The target is a gamma-butyrobetaine hydroxylase-like N-terminal domain-containing protein from Chloroflexota, possibly just one domain of it.

Target sequence: MGVQDVKLDSDYITILWDDGHEGIYPSRYLRGYCCCAACVEEMTGRRIVGENDVDEYVMALDWIQIGRYALQFLWSDAHDSGIYPFEVLRNLCRCDDCYSQ

Starting binder, an 80-residue minibinder: HRHHRSLREARRRFRYLKRLVELENEYAVVGHREGLSAEEIYRRIIEREGHQFPPAVLRDTRALSLRNLESNLAWLRAQQ

Modelled complex:
Amino acid sequence: MGVQDVKLDSDYITILWDDGHEGIYPSRYLRGYCCCAACVEEMTGRRIVGENDVDEYVMALDWIQIGRYALQFLWSDAHDSGIYPFEVLRNLCRCDDCYSQ
Amino acid sequence: HRHHRSLREARRRFRYLKRLVELENEYAVVGHREGLSAEEIYRRIIEREGHQFPPAVLRDTRALSLRNLESNLAWLRAQQ
């Protein structure tokens, strides 16, 4: 499973996956799921920084693909240490098909 | 002790990260053909290209660089 393209908008991130699925991620939501050591306590897995702790208008400014398994984002709050495995990104998708009530 | 990073500093750091990933991807191809480990490829990158980067960036990213190199090597092995 791989990424074909990534589009960065002010309010959300769109990922086009190799299987044709188009993943949609509200910016603040995805930022709030960062799993780096500043955002999640390593020993317990408890979330230190969540969506409600992040600037309401946060947006992704840039991205890097890490190997064949993850994306890394630069956020407008200057946060850049979060690595998002593709498996995690697929599970977090908020498109209409994935995010049914 | 950590200090807040300004957005200008974060953008500059991210440009270094992108360049480093690019080098890792390139060097992994040649290193794979030579039978090198991720650690050996990383050492080669630092020796040949390390001067382009602030020492703090290289120190902070070493673990990620090694994981990126391992990912590239695994992918290249699967193509054989």

The site spans target strand residues L61 to I66, Y69 and Q72 to W75, along with I83 and loop residues G67, R68, S76, A78 and D80. The binder meets it with helices 1 and 3.

Every structure here is computed, and every verdict on binding comes from a prediction about the interface, not a measurement. Each design makes swaps in the baseline, the best binder so far, and they are kept only if they improve on it.

## Design 1

Q: What does I41V/R67A do, shortening side chains in helices 2 and 3?

A: The pair is predicted to strengthen binding and becomes the baseline. Position 41 has no steady target contact, and position 67 only grazes target Y69, before and after. Binder N72 gains a hydrogen bond to target R68, but neither swap can be credited alone.

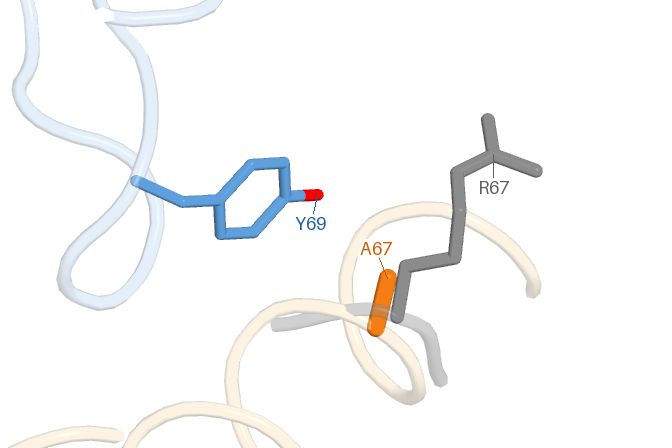
R67A beside target Y69, with the old side chain gray, the new one orange and the target's residues blue. Throughout, dashed lines are the polar contacts of just the one model drawn; the text goes by what most predictions agree on, which may be fewer bonds.

## Design 2

Q: How does L7F fare in helix 1?

A: It is predicted to weaken binding greatly. Leucine rests against target L61, S76 and A78, while phenylalanine loses A78. Binder N72 also loses its new hydrogen bond. A flat, rigid ring probably fits here less well than a branched chain.

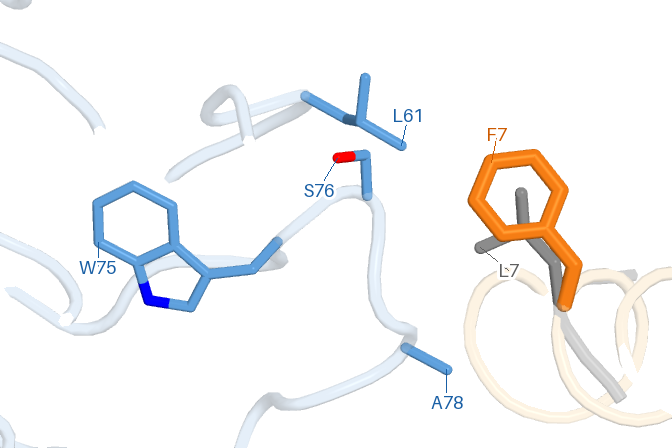
L7F with target L61, W75, S76 and A78.

## Design 3

Q: What follows from A10W, about a turn further along?

A: Predicted binding weakens sharply. Tryptophan keeps alanine's contact with target A78 and adds D80. However, binder L64 leaves target I66, and binder S71 loses its hydrogen bond to the target R68 backbone. The bulk may shift the whole binder.

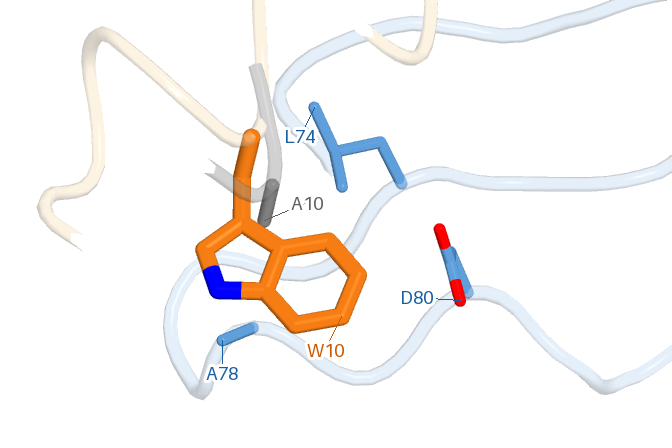
A10W with target L74, A78 and D80.

## Design 4

Q: And A10L, at the same position?

A: This too is predicted to weaken binding greatly. Leucine still touches target A78, but the salt bridge from binder R13 to target D80 disappears. Both replacements suggest that position 10 has room for little more than a methyl group.

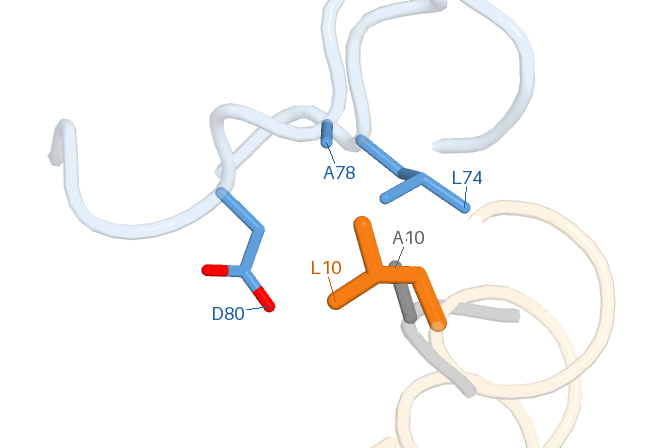
A10L with target L74, A78 and D80.

## Design 5

Q: What happens with L7Y/L64S, in helices 1 and 3?

A: Modelled binding is far weaker. Tyrosine, like phenylalanine, misses target A78. Small, polar serine gives up leucine's hydrophobic packing against target I66 and I83. Binder N25 gains hydrogen bonds to the target backbone without making up the loss, and either swap could be responsible.

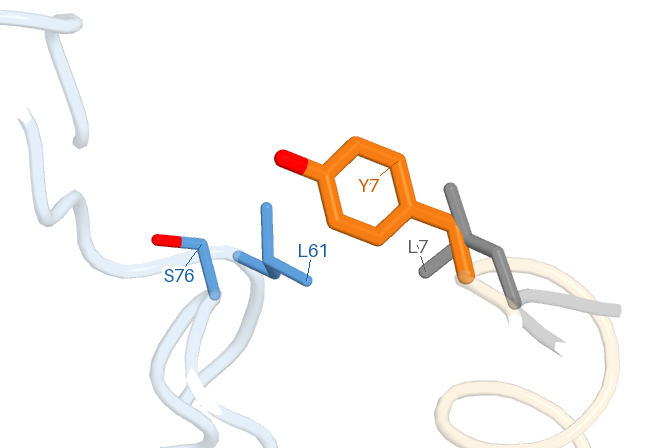
L7Y with target L61 and S76, the old binder laid onto the new pose.

## Design 6

Q: What does removing a methyl group from helix 2 with I45V do?

A: It is predicted to strengthen binding, giving a new baseline. Neither residue makes steady contact with the target, though binder R11 now lies against target L74. The effect is presumably indirect, perhaps through how the helices settle together.

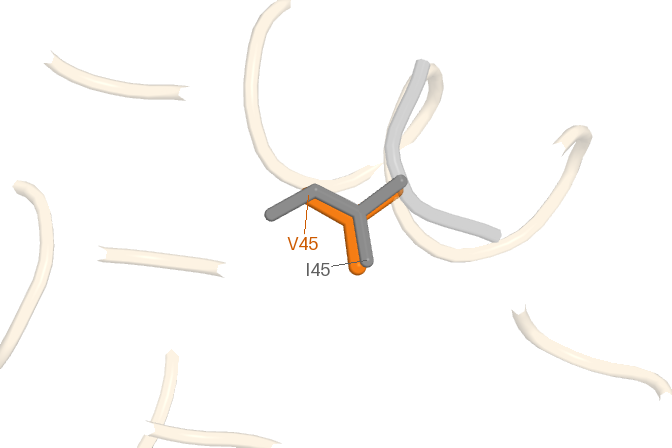
I45V, with no target residue close enough to be drawn.

## Design 7

Q: How does R11F/R13K/F14W/N68K, spread over helices 1 and 3, compare?

A: The set is predicted to weaken binding. Binder F11 adds target L61, and K13 preserves the salt bridge to target D80. Tryptophan covers phenylalanine's patch and hydrogen-bonds to target D62. Lysine trades asparagine's bond to the target G67 backbone for bonds to Y69 and Q72. Binder L64 loses target I66, but the largely richer contacts do not explain the result.

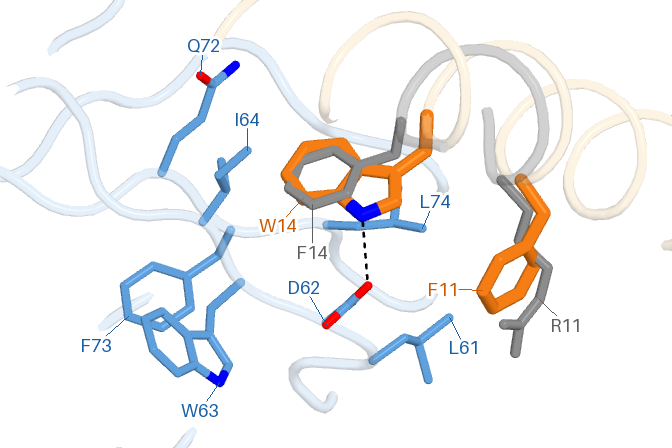
F14W and R11F with target L61, D62, W63, I64, Q72, F73 and L74.

## Design 8

Q: What comes of F14M/W75R, replacing a ring in each of those helices?

A: A large loss of binding is predicted. Methionine keeps target D62, I64 and L74 but loses W63, Q72 and F73. Where tryptophan lay against target R68, arginine brings a like charge close. Lost packing and repulsion may both contribute.

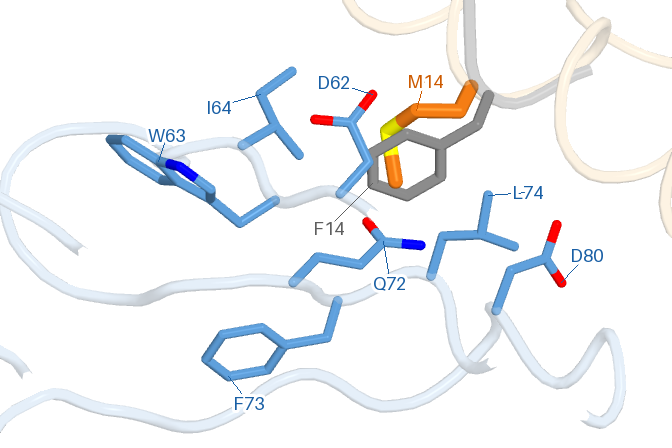
F14M with target D62, W63, I64, Q72, F73, L74 and D80.

## Design 9

Q: What about L64T/N68Y, both in helix 3?

A: Together they are predicted to weaken binding severely. Threonine fails to hold target I66 and I83. Tyrosine lies against target I66 and G67 but lacks asparagine's hydrogen bond to the G67 backbone, and binder S71 loses its own backbone partner. The blame cannot be divided here.

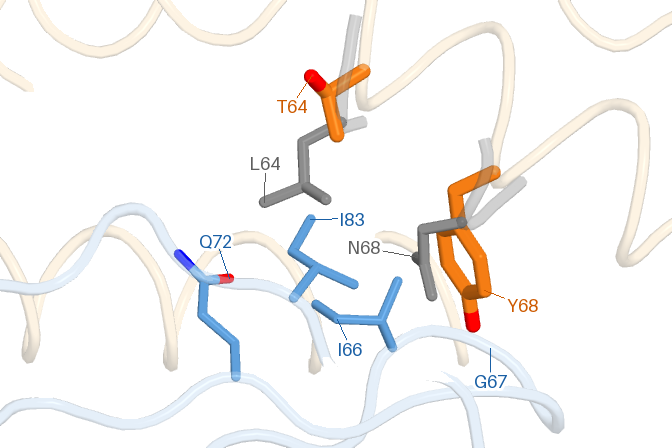
N68Y and L64T with target I66, G67, Q72 and I83.

## Design 10

Q: What does R2P/S6T/L17V/S37T do, with position 17 in helix 1 and the rest in loops?

A: Predicted binding strengthens, and these swaps join the baseline. Binder V17 packs against target I64, which leucine only brushed. Binder K18 gains a hydrogen bond to the target W63 backbone while losing packing against D62. The loop positions make little or no contact. Valine's fit is a plausible cause, though no design isolates it.

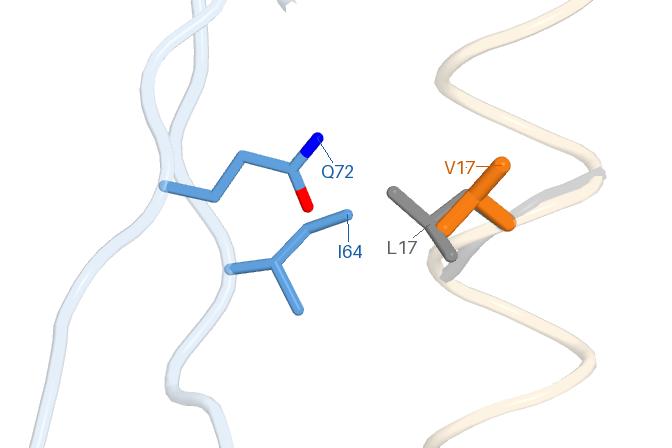
L17V with target I64 and Q72.

## Design 11

Q: How does N68Y behave by itself?

A: It is predicted to weaken binding greatly. The hydrogen bond to the target G67 backbone gives way to packing against I66. Binder L64 loses that same I66, and binder S71 loses its bond to the target R68 backbone. The ring seems to unseat its neighbours from the loop.

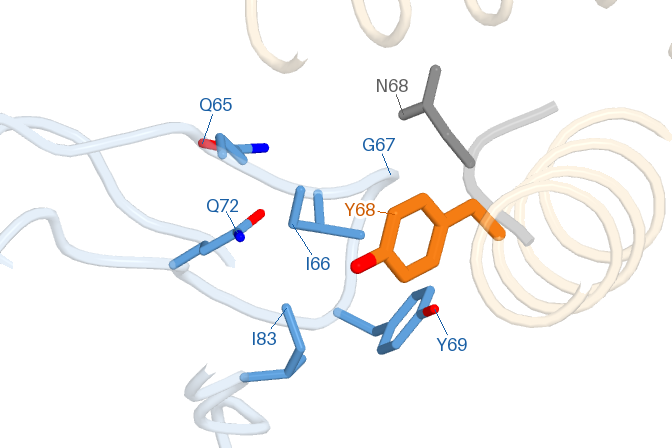
N68Y with target Q65, I66, G67, Y69, Q72 and I83.

## Design 12

Q: What results from F14L/L64A, which shrinks a side chain in helices 1 and 3?

A: Binding is far weaker in the prediction. Of phenylalanine's broad patch, leucine retains only target D62 and L74. Alanine scarcely reaches target I66 and loses I83. Both remain hydrophobic, so the likely problem is unfilled space.

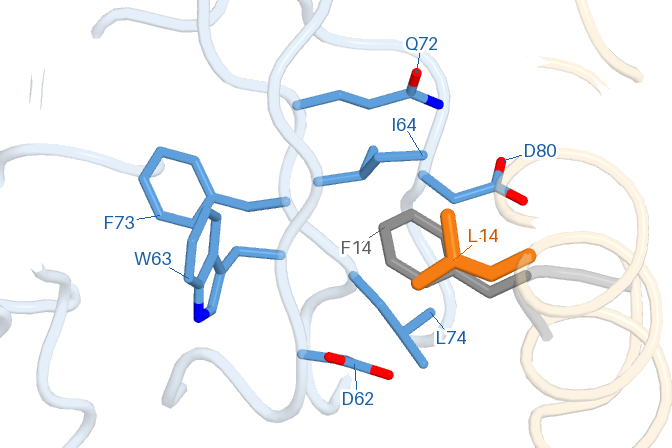
F14L with target D62, W63, I64, Q72, F73, L74 and D80.

## Design 13

Q: And if the same positions grow, with F14Y/L64F?

A: The prediction is again much weaker binding. Tyrosine keeps most of the patch and hydrogen-bonds to the backbone of target I64 and Q72. Binder F64 holds target I66 but exchanges I83 for Q72, and binder K18 loses its backbone bond. These contacts do not clearly account for so large a drop.

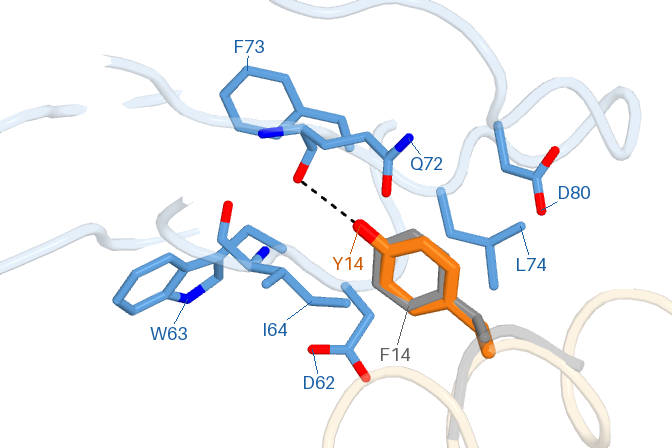
F14Y with target D62, W63, I64, Q72, F73, L74 and D80.

## Design 14

Q: What does P2F/R5S/L7K/F14M do to the opening loop and helix 1?

A: It is predicted to weaken binding heavily. Binder F2 and S5 only skim the target. Charged lysine scarcely meets target L61 and S76, where leucine sat snugly, and methionine again covers only target D62, I64 and L74. The thinner packing along helix 1 is the likely cost.

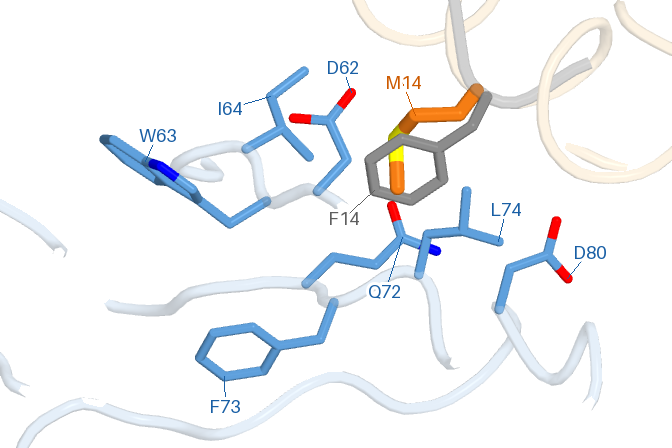
F14M with target D62, W63, I64, Q72, F73, L74 and D80.

## Design 15

Q: What happens with F14V alone?

A: This single swap is predicted to weaken binding greatly. Valine touches target D62, I64 and L74 but loses W63, Q72, F73 and D80. Binder V21 also leaves target I64. A small hydrophobic side chain apparently cannot stand in for the ring across these strands.

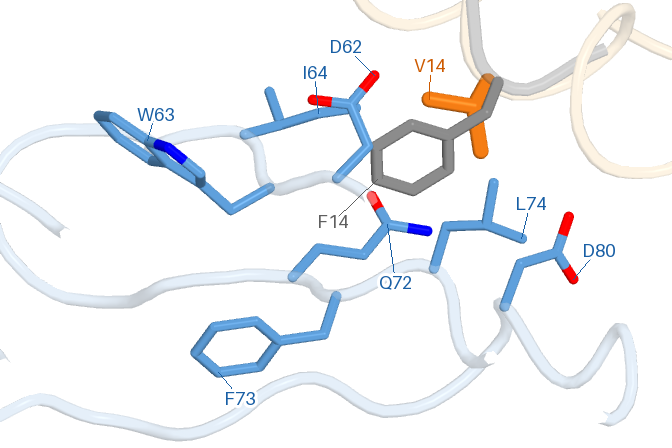
F14V with target D62, W63, I64, Q72, F73, L74 and D80.

## Design 16

Q: How does F14M/S71R fare, again in helices 1 and 3?

A: Computed binding weakens steeply, and the binder takes a different pose. Methionine loses target F73 and D80. Where serine nestled against target G67 to Y69, arginine instead meets target S10 and Y57 and forms a salt bridge with D11. Its length may not suit the loop, though methionine could share the blame.

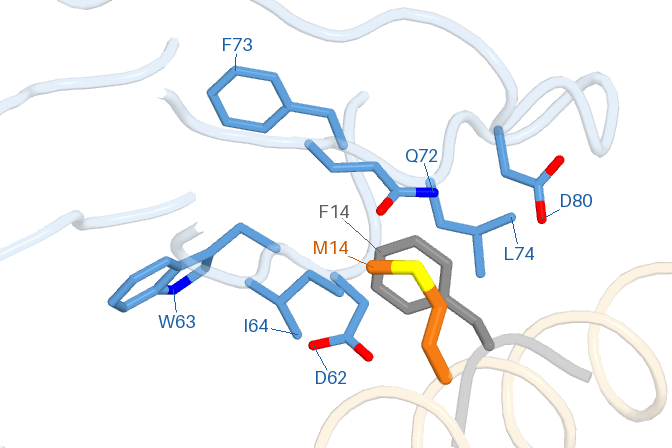
F14M with target D62, W63, I64, Q72, F73, L74 and D80.

## Design 17

Q: What does a charge at position 14 do, with F14R?

A: It is predicted to weaken binding, though less than valine does. Arginine keeps target D62 and I64 and hydrogen-bonds to Q72 and the D80 backbone, but loses W63, F73 and L74. Its reach and polar bonds may partly offset the missing ring.

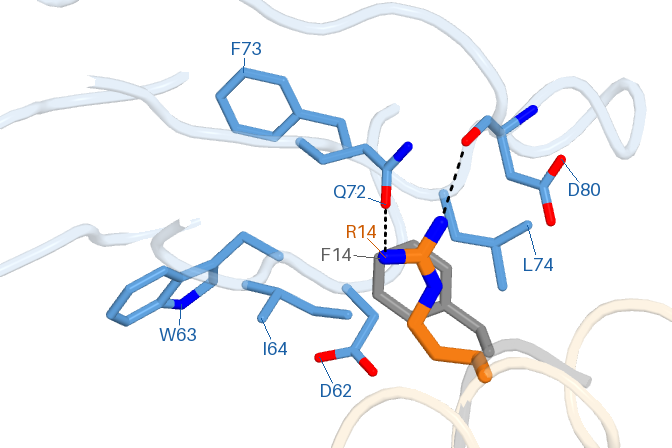
F14R with target D62, W63, I64, Q72, F73, L74 and D80.

## Design 18

Q: What is the effect of S71P in helix 3?

A: Much weaker binding is predicted. Proline keeps target Y69 but loses G67 and the hydrogen bond to the R68 backbone. Binder N68 and L64 also lose their hold on target G67 and I66, respectively. Proline has no hydrogen to donate and may also bend the helix.

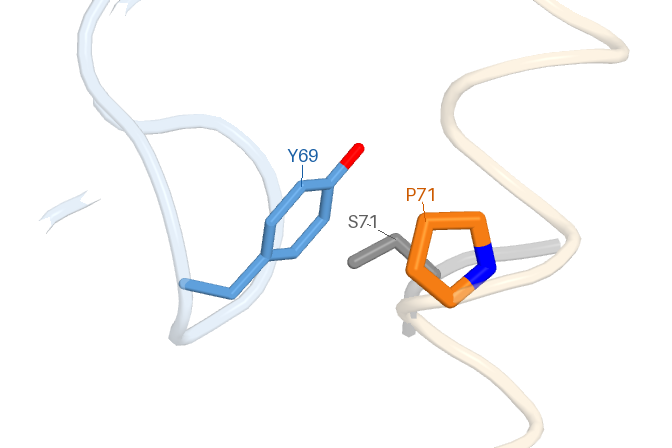
S71P with target Y69, the old binder laid onto the new pose.

## Design 19

Q: What does R11P do in helix 1?

A: It is predicted to weaken binding greatly, although the complex cannot be placed with confidence. Arginine lay along target L61 and L74, while proline's contacts are unknown. A disrupted helix is a reasonable guess.

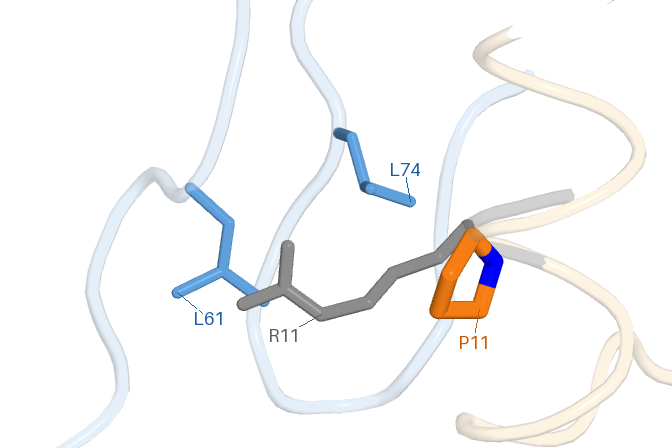
R11P with target L61 and L74, the variant laid onto the earlier design's pose.

## The best design

Design 10 is the best overall, carrying R2P/S6T/L17V/S37T/I41V/I45V/R67A. It is predicted to bind far more strongly than the start, with a confidently modelled interface.

Final sequence: HPHHRTLREARRRFRYVKRLVELENEYAVVGHREGLTAEEVYRRVIEREGHQFPPAVLRDTRALSLANLESNLAWLRAQQ

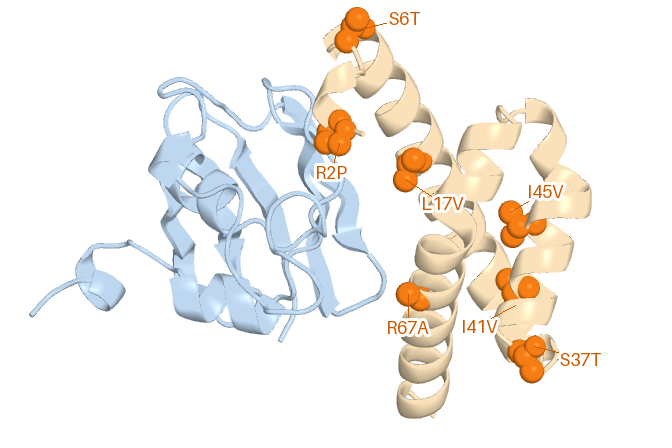
The whole final complex, with the target pale blue, the binder pale orange and the side chains that differ from the start as orange spheres.

## What this target wants

On binder helix 1, the predictions favor phenylalanine at 14, spread across the target strands, leucine at 7 against target L61, and a small alanine at 10 against target A78. Binder R13 and K18 supply positive charges for target D80 and D62, while V17 and V21 cover target I64.

On helix 3, they favor compact polar residues, N68 and S71, bonded to the target loop's backbone. Leucine at 64 covers target I66 and I83, and tryptophan at 75 lies against target R68, though neither is tested alone.

They disfavor rings at binder positions 7 and 68, bulk at 10, valine or arginine at 14 and proline at 11 or 71, and they hint against a positive charge facing target R68. The predicted gains all leave the main contact residues intact and make mostly modest changes around or behind them.